Engineer: The target is a BLUF domain-containing protein from Aureimonas: MALLHLSYVSTLAEGQSLGELVRDLESFRDRNLSLGITGCIAFEGRRIMQVLEGPFESVETLFETIARDPRHCDVIQIERKTIDRVSFGHWGMVRRPIADVLFLSQLS

The starting antibody Fv, numbered sequentially along each chain, is: VH: QVQLQQWGAGLLKPSETLSLTCAVYGGSFSRYIWSWIRQPPGKGLEWIGEIFHTGTTLYNPSLKSRVTMSVDTSKNQFSLKVSSVTAADTAVYFCARYDIRNQTLDVWGKGTTVTVSS VL: QSVLTQPPSASGTPGQRVSISCSGSSSNIGLSYVWWYQQLPGTAPKLLIFQDNKRPSGVPDRFSGSKSGTSASLAISGLRSEDEADYYCAADDLSLLMTVFGTGTKVTVL

The predicted pose of the binder on its target:
């Protein structure tokens, strides 16, 4: 089964609060896990970064939905590659600077 | 298999600076985040801070004014300094590995006992 | 007040089930994974549970974890004399930007 690793950065939309997005994290986790998608999400000020790993079609479809979400803008895909196994065992928020998380996510 | 070996002075006088070093063997230094945790005698665990191989740090807010961490990537080592020590800094100090992928501290050093005399 | 609160002690006889609670808040257990440590006297903590309920390789399946809301629990089924140790929960706190540990529970095997 083909697996996809995809990472992106974006910026929280004007008028959108980080607190509102953080309240949705549990539902994001439930949705992602039901799709077989693992990874992480990080925030640094108004900057957002996420790593998504899982079945190729599921990750692509989810990213298309994410890219159209009006709660953020300036969505830039950082990395997209086919992988043999996921490097994240679950999905959740991490507390490190975005640059560190991106660096670590690309070493798999 | 990864191993952490730690060393440093174990007996200090008040106002001195505690200095500890941890060396990483058998694993990748750049793939993990490196942490210090302490445990006063008979008490629980207190997270001190963490450092990435690039030099970026996070510190416990209650200790931040006295704590400095550093890395030496050529030796796969990271270090802790705690300035202006008092008896409250007497503890066993552990270095440990934080695995961001599993979001946990999974490998620990054996600990270094530090005693601050009166 | 401590960030993650555990009962100071728990006990059981061999073969029994012992549970240890860990009470936190929305900024830690509510938003972050919980992990658990076993600490034998004079040793470094050993990871028992991560990501709320997963066991590292080599940890017996009689150790299990669970989480509900802002609280978590470690259960030890089939209690054995070698389980006598201190147990700590831990989680990242997303407000303090640090790892926080529970107050610790001493498990005694009677």
């Amino acid at each position: 089964m083909a697996l996809l690793h995809l990472s992106y950065v974006s910026t929280l939309a004007e008028g959108q609060s980080l607190g509102e997005l953080v309240r949705d994290l549990e539902s994001f986790r439930d949705r992602n896990l039901s799709l077989g998608i693992t990874g992480c999400i990080a925030f640094e000020g108004r900057r957002i970064m996420q790593v998504l790993e899982g079945p190729f079609e599921s990750v692509e479809t989810l990213f298309e939905t994410i890219a159209r979400d009006p709660r953020h803008c300036d969505v830039i895909q950082i990395e997209r590659k086919t992988i043999d196994r996921v490097s994240f065992g679950h999905w959740g928020m991490v507390r490190r600077p975005i640059a560190d998380v991106l660096f670590l996510s690309q070493l798999s | 298999q990864v191993q952490l070996q730690q060393w440093g002075a174990g007996l200090l006088k008040p106002s001195e600076t505690l200095s500890l070093t941890c060396a990483v063997y058998g694993g990748s230094f750049s793939r993990y985040i490196w942490s210090w945790i302490r445990q006063p005698p008979g008490k629980g665990l207190e997270w001190i801070g963490e450092i990435f191989h690039t030099g970026t740090t996070l510190y416990n807010p209650s200790l931040k004014s006295r704590v400095t961490m550093s890395v030496d990537t050529s030796k796969n080592q990271f270090s802790l300094k705690v300035s202006s020590v008092t008896a409250a800094d007497t503890a066993v100090y552990f270095c440990a590995r934080y695995d961001i992928r599993n979001q946990t501290l999974d490998v620990w050093g054996k600990g270094t006992t530090v005693t601050v005399s009166s | 007040q401590s960030v993650l609160t555990q009962p100071p002690s728990a006990s059981g006889t061999p073969g029994q089930r012992v549970s240890i609670s860990c009470s936190g808040s929305s900024s830690n257990i509510g938003l972050s994974y919980v992990w658990w440590y076993q600490q034998l006297p004079g040793t470094a903590p050993k990871l028992l549970i991560f990501q709320d309920n997963k066991r590292p390789s080599g940890v017996p399946d009689r150790f299990s974890g669970s989480k509900s809301g802002t609280s978590a629990s470690l259960a030890i089924s089939g209690l054995r004399s070698e389980d006598e140790a201190d147990y700590y929960c831990a989680a990242d706190d997303l407000s303090l930007l640090m790892t926080v540990f529970g107050t610790g529970t001493k498990v005694t095997v009677l």

Analyst: The structures and effects on binding are all computed predictions, not measurements.

Engineer: With H: and L: marking the binder's heavy and light chains, and target residues unprefixed, does F to Y at position H:52 weaken the interaction?

Analyst: Yes, it is predicted to weaken it greatly. H:F52, in CDR-H2, rests against D100, F103 and L104 on a target helix. Tyrosine adds only a hydroxyl, yet the mutant cannot be placed reliably on the target. This largely nonpolar patch may have no room for that group.

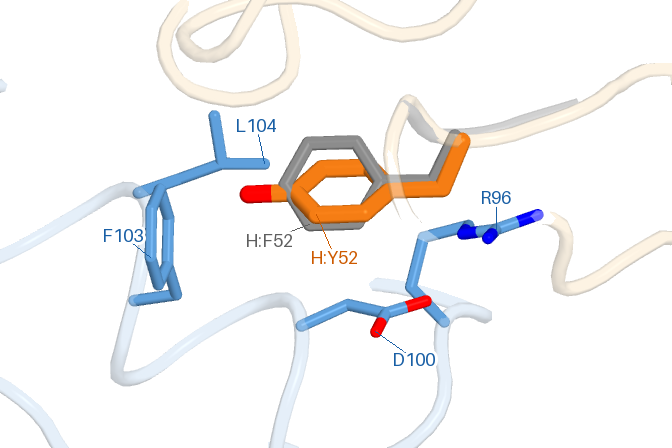
F to Y at position H:52, overlaid on the earlier pose, with the old side chain gray, the new one orange, and target R96, D100, F103 and L104 blue. Here and below, any dashes link polar atoms that lie close in one sampled model; the discussion ignores those that don't recur across predictions.

Engineer: Does D to Y at position L:92 improve recognition of the target?

Analyst: No, predicted recognition worsens sharply. L:D92, in CDR-L3, lies against the target's loop residue R95 and forms a salt bridge with it. Tyrosine is neutral and much bulkier, and either difference could explain why no dependable binding mode emerges.

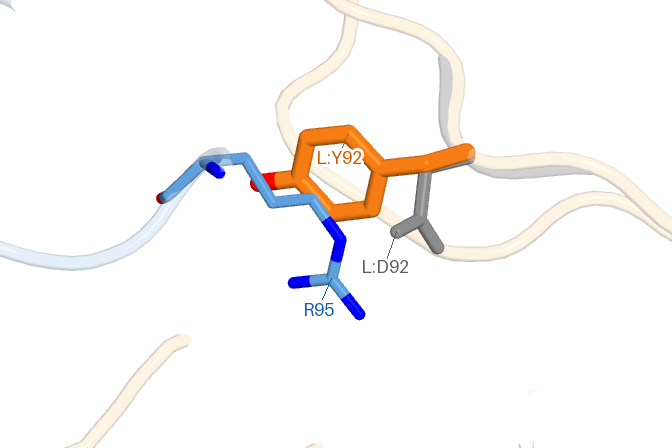
D to Y at position L:92, overlaid on the earlier pose beside target R95.

Engineer: True or false: the mutant with F to D at position H:52 would outperform the best design so far.

Analyst: False, it is expected to underperform badly, and its placement is uncertain. Aspartate gives up the ring that covers F103 and L104, and would probably bring a negative charge close to D100.

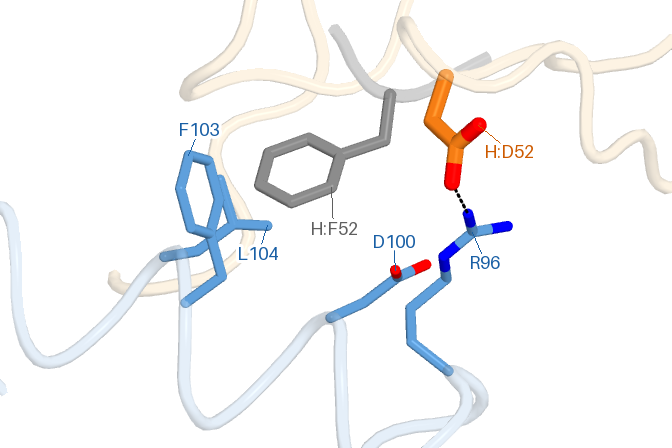
F to D at position H:52, with target R96, D100, F103 and L104.

Engineer: Does D to A at position L:92 favour binding or disfavour it?

Analyst: It strongly disfavours it in the prediction, leaving no trustworthy arrangement of the complex. Alanine is too small to crowd anything, so the likely problem it shares with tyrosine is the missing charge opposite R95.

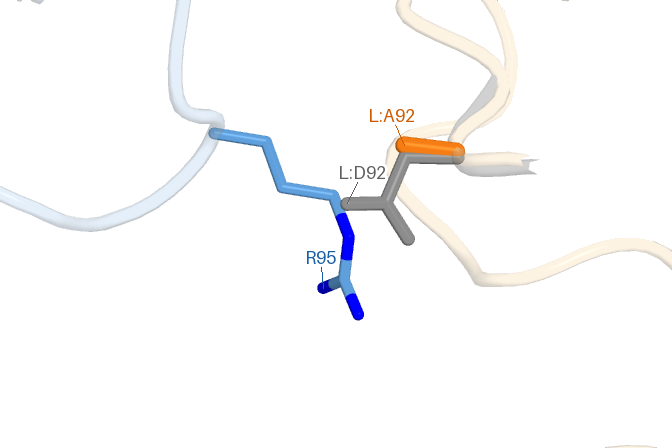
D to A at position L:92, superimposed on the earlier pose with target R95.

Engineer: How's binding affected by E to T at position H:50?

Analyst: Very negatively, as modelled. H:E50, in CDR-H2, forms salt bridges with R95 and R96. The mutant has no convincing fit, presumably because short, neutral threonine cannot balance those adjacent positive charges. The starting design stays in place.

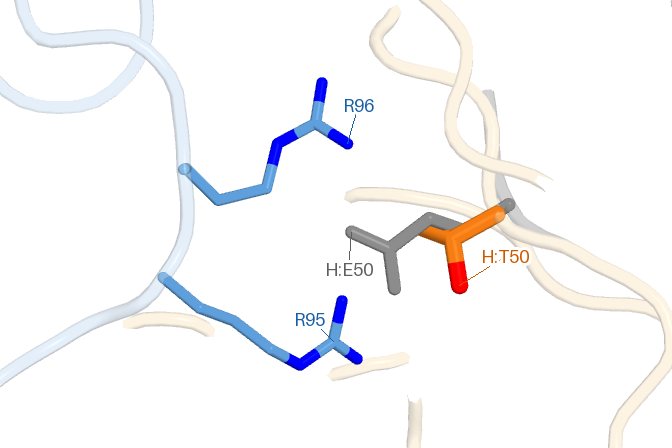
E to T at position H:50, overlaid on the earlier pose with target R95 and R96.

Engineer: Verdict on S to I at position H:30?

Analyst: Predicted to be beneficial. Serine at this CDR-H1 site only grazes F103, L104 and L107, whereas isoleucine settles against F103. A larger nonpolar side chain plausibly covers more of that aromatic ring. H:I30 is carried forward in the best design so far.

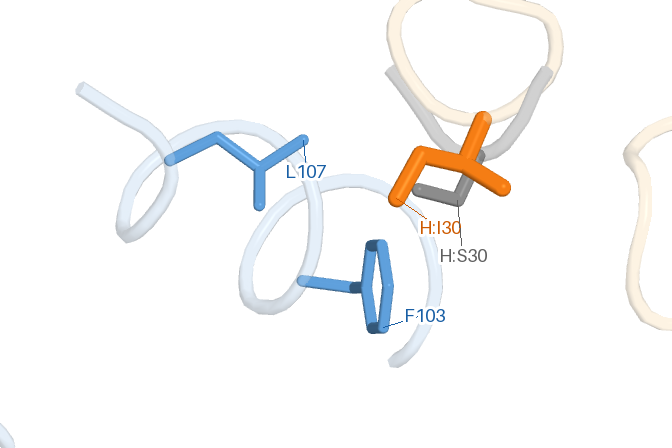
S to I at position H:30, with target F103 and L107.

Engineer: Does F to V at position H:52 weaken the interaction?

Analyst: Yes, the computed interaction is much weaker, with no reliable docking arrangement. Valine keeps the site hydrophobic, but it probably cannot span D100, F103 and L104 as the broad phenyl ring does.

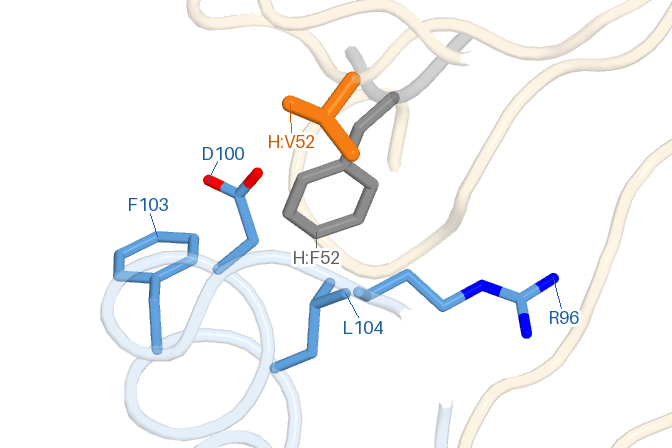
F to V at position H:52, near target R96, D100, F103 and L104.

Engineer: Does F to K at position H:52 confer improved recognition?

Analyst: No, predicted recognition is far worse. Lysine could in principle pair with D100, but R96 is also nearby, and the complex is too uncertain to show new contacts. Together with tyrosine, aspartate and valine, this suggests the site needs both phenylalanine's shape and its lack of polarity.

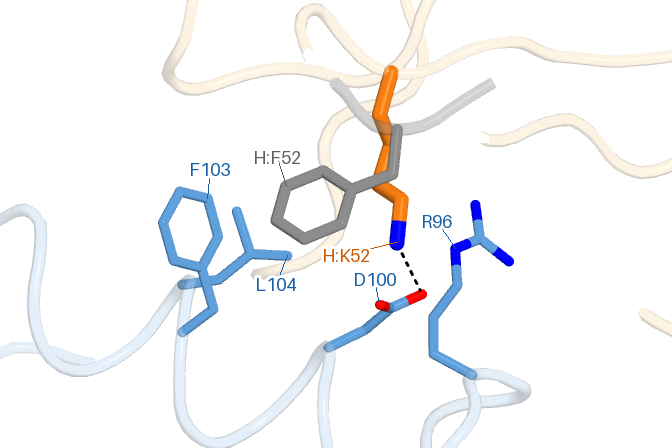
F to K at position H:52, with target R96, D100, F103 and L104.

Engineer: True or false: Y to E at position H:98 would beat the best design so far.

Analyst: False, it is predicted to fall far behind. H:Y98, in CDR-H3, lies along R95 and hydrogen bonds to it, while glutamate hardly reaches it. H:I33 also loses L104, and H:T56 loses its backbone hydrogen bond to R96. A complementary charge apparently cannot replace a well-placed ring.

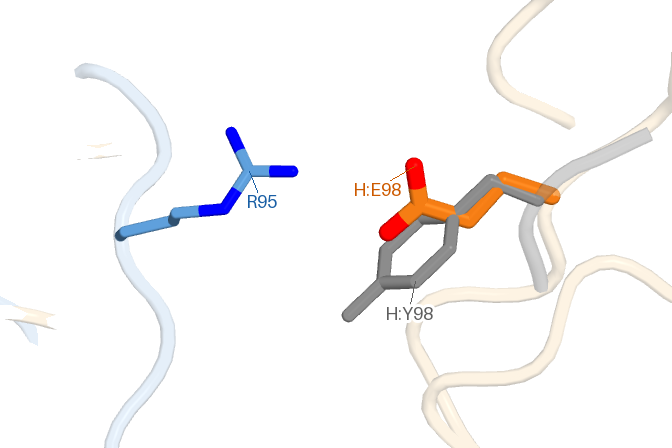
Y to E at position H:98, beside target R95.

Engineer: Does I to L at position H:33 favour binding or disfavour it?

Analyst: Disfavours it, according to the prediction. H:I33, in CDR-H1, touches R96 and L104. Leucine keeps only R96, and the backbone hydrogen bond from H:T56 to R96 disappears. These side chains are the same size, so the position of the branch seems to matter.

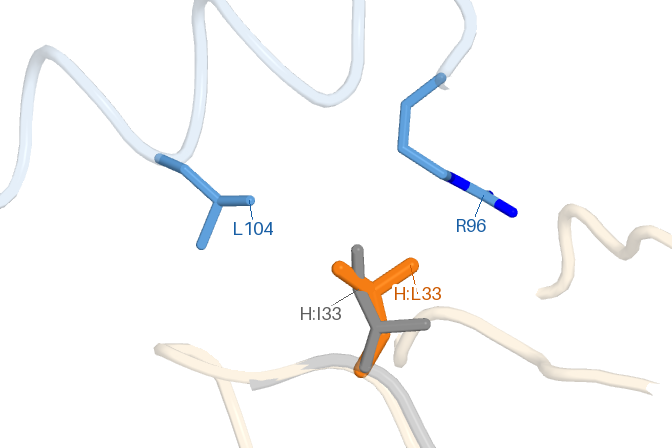
I to L at position H:33, with target R96 and L104.

Engineer: How's binding affected by Y to D at position L:33?

Analyst: Positively, in the prediction. L:Y33, in CDR-L1, leans on R29 and H90 and hydrogen bonds to the backbone of W91. Aspartate trades these for a salt bridge with R29 and a hydrogen bond to H90. A small acid appears to suit these polar neighbours better, and L:D33 joins H:I30 in the best design so far.

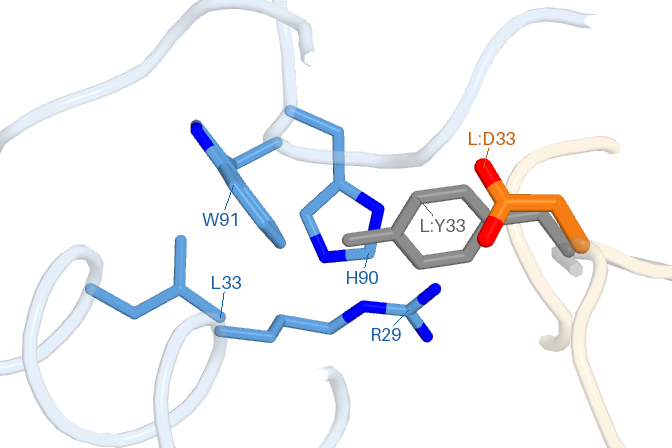
Y to D at position L:33, with the target's R29, L33, H90 and W91.

Engineer: Verdict on M to W at position L:98?

Analyst: Detrimental, as modelled. L:M98, in CDR-L3, only brushes R95, and tryptophan makes no lasting target contact. Elsewhere, R95 loses its salt bridges with H:E50 and L:D92 and its hydrogen bond with L:T99. New contacts from L:L94 and L:L97 to R95, and from H:T56 to P97, apparently fail to compensate. The bulky ring may disturb the network around that arginine.

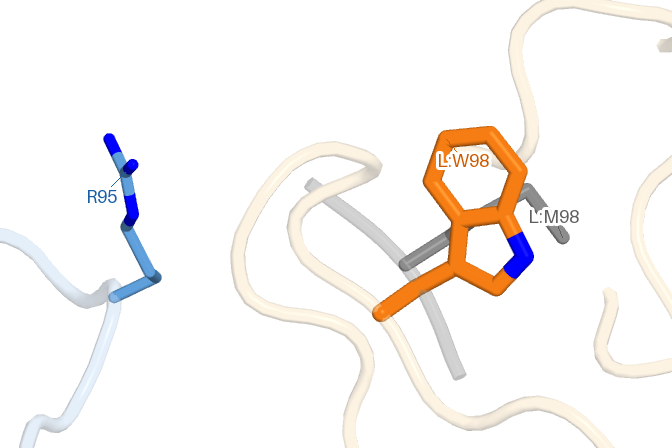
M to W at position L:98, with target R95.

Engineer: Does D to I at position L:92 weaken the interaction?

Analyst: Yes, it is expected to weaken it. Isoleucine still lies against R95 but cannot form the salt bridge, and H:I33 loses touch with L104. As with tyrosine and alanine, the missing charge is the likely cause. The drop is smaller here, though the surrounding design has also changed.

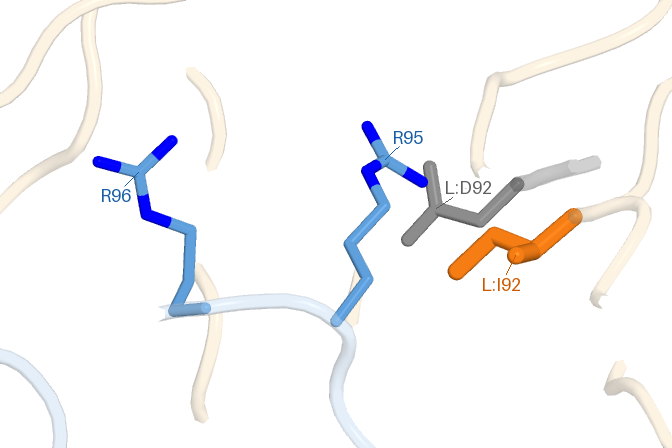
D to I at position L:92, with target R95 and R96.

Engineer: Does Q to N at position L:51 improve recognition?

Analyst: No, predicted recognition is about the same. L:Q51, in CDR-L2, contacts G89 and H90, and the shorter asparagine keeps only H90. The G89 contact therefore seems to contribute little. Glutamine stays.

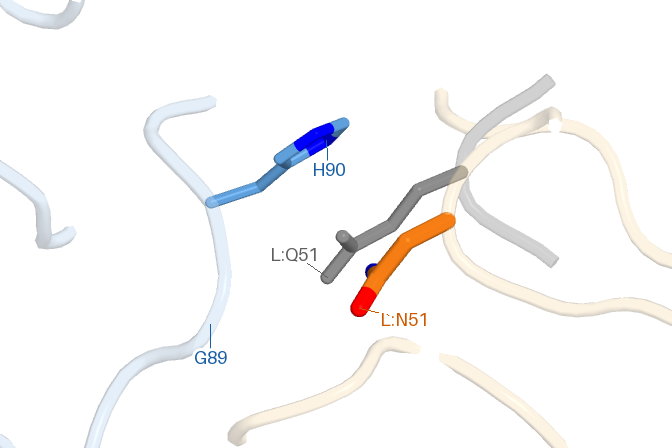
Q to N at position L:51, with target G89 and H90.

Engineer: True or false: R to Q at position H:101 would outperform the best design so far.

Analyst: False, it is predicted to underperform. H:R101, in CDR-H3, rests on S87 and F88 and hydrogen bonds to the backbone of L104. Glutamine keeps the loop contacts but loses that bond, perhaps for lack of reach. H:I33 also loses L104, and H:R31 moves its hydrogen bond from the backbone of S108 to that of L107.

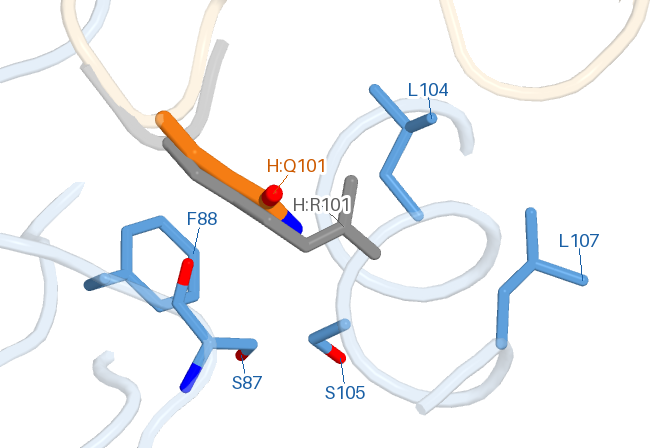
R to Q at position H:101, with target S87, F88, L104, S105 and L107.

Engineer: Does S to F at position L:32 favour binding or disfavour it?

Analyst: Favours it, as computed. Serine at this CDR-L1 site has no consistent target contact, while phenylalanine lies across M93, V94 and R95. L:L31 also gains M93, and L:M98 gains a backbone hydrogen bond to R95. R29 loses its salt bridge with L:D33 but is no longer near the like-charged L:K67. Newly buried surface plausibly drives the gain, and L:F32 is kept.

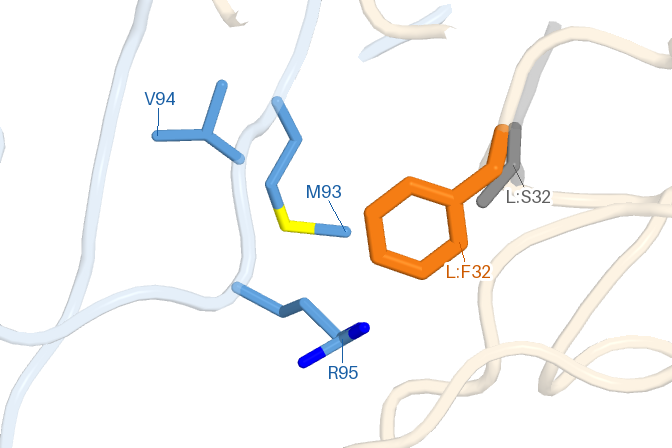
S to F at position L:32, with target M93, V94 and R95.

Engineer: How's binding affected by F to D at position L:32?

Analyst: Negatively, the prediction says. Aspartate gives up the ring's contacts, only skims M93 and forms no salt bridge with R95. In the heavy chain, R96 loses H:Y98 while gaining H:T56, H:L58 and H:I100, and H:I100 loses V101. Like serine, aspartate seems too small and polar to cover this stretch.

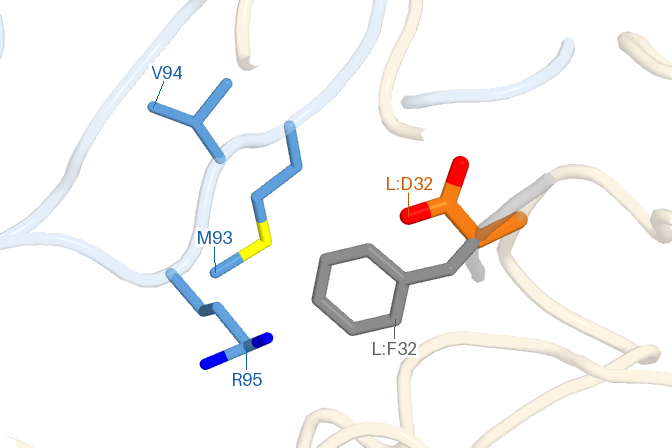
F to D at position L:32, near target M93, V94 and R95.

Engineer: Verdict on R to S at position H:101?

Analyst: Predicted to be detrimental. Here arginine touches S87, shares a backbone-to-backbone hydrogen bond with G89 and bonds to the backbone of L104. Serine makes only glancing contact with S87, F88 and G89. The binder shifts on the target, separating H:I33 from L104 and H:Y98 from R96. As with glutamine, a shorter side chain apparently cannot link the loop to the helix.

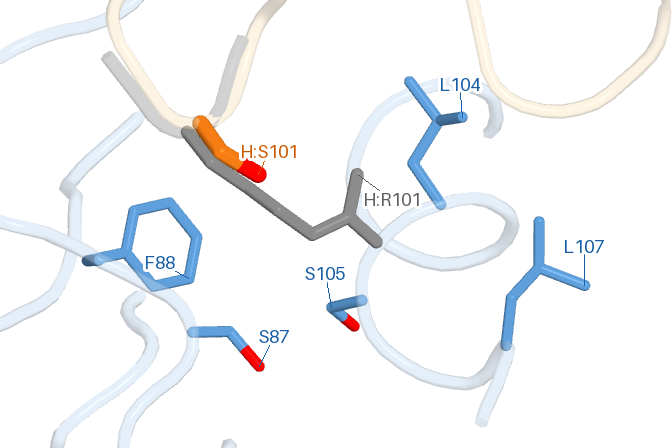
R to S at position H:101, with target S87, F88, L104, S105 and L107.

Engineer: Which design is best overall?

Analyst: The one combining S to I at position H:30, S to F at position L:32 and Y to D at position L:33. It is predicted to bind far better than the start, with a confidently modelled interface. Its sequence is: VH: QVQLQQWGAGLLKPSETLSLTCAVYGGSFIRYIWSWIRQPPGKGLEWIGEIFHTGTTLYNPSLKSRVTMSVDTSKNQFSLKVSSVTAADTAVYFCARYDIRNQTLDVWGKGTTVTVSS VL: QSVLTQPPSASGTPGQRVSISCSGSSSNIGLFDVWWYQQLPGTAPKLLIFQDNKRPSGVPDRFSGSKSGTSASLAISGLRSEDEADYYCAADDLSLLMTVFGTGTKVTVL

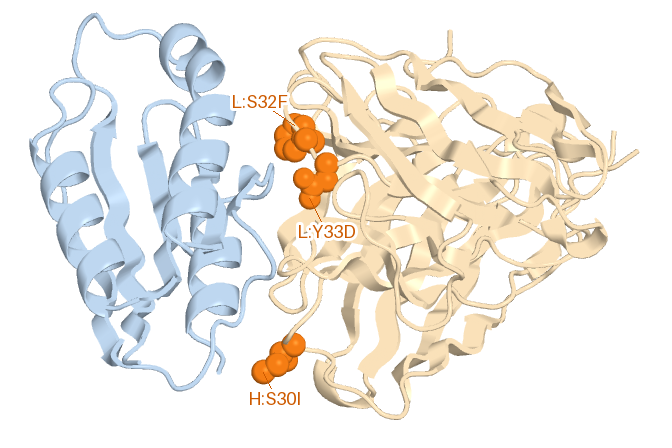
The whole final complex, with the target pale blue, the binder pale orange and the side chains that differ from the start as orange spheres.

Engineer: What does this target want from a binder?

Analyst: The predictions favour acids at H:50 and L:92 to pair with R95 and R96, supported by tyrosine at H:98 and a hydrogen bond from L:T99. Against the helix bearing F103 and L104, they favour closely fitted nonpolar side chains: phenylalanine at H:52 and isoleucine at H:30 and H:33. They also prefer a long arginine at H:101 to reach the backbone of L104, phenylalanine at L:32 to cover M93 through R95, and aspartate at L:33, whose hydrogen bond to H90 persists in the final design. L:51 accepts either glutamine or asparagine.

They argue against neutralising the acids that face R95 and R96, shortening H:R101, placing tryptophan at L:98, or swapping the rings at H:52, H:98 and L:32 for charged groups. Even conservative changes at H:52 and H:33 are disfavoured, so exact shape seems to count there as much as chemical class.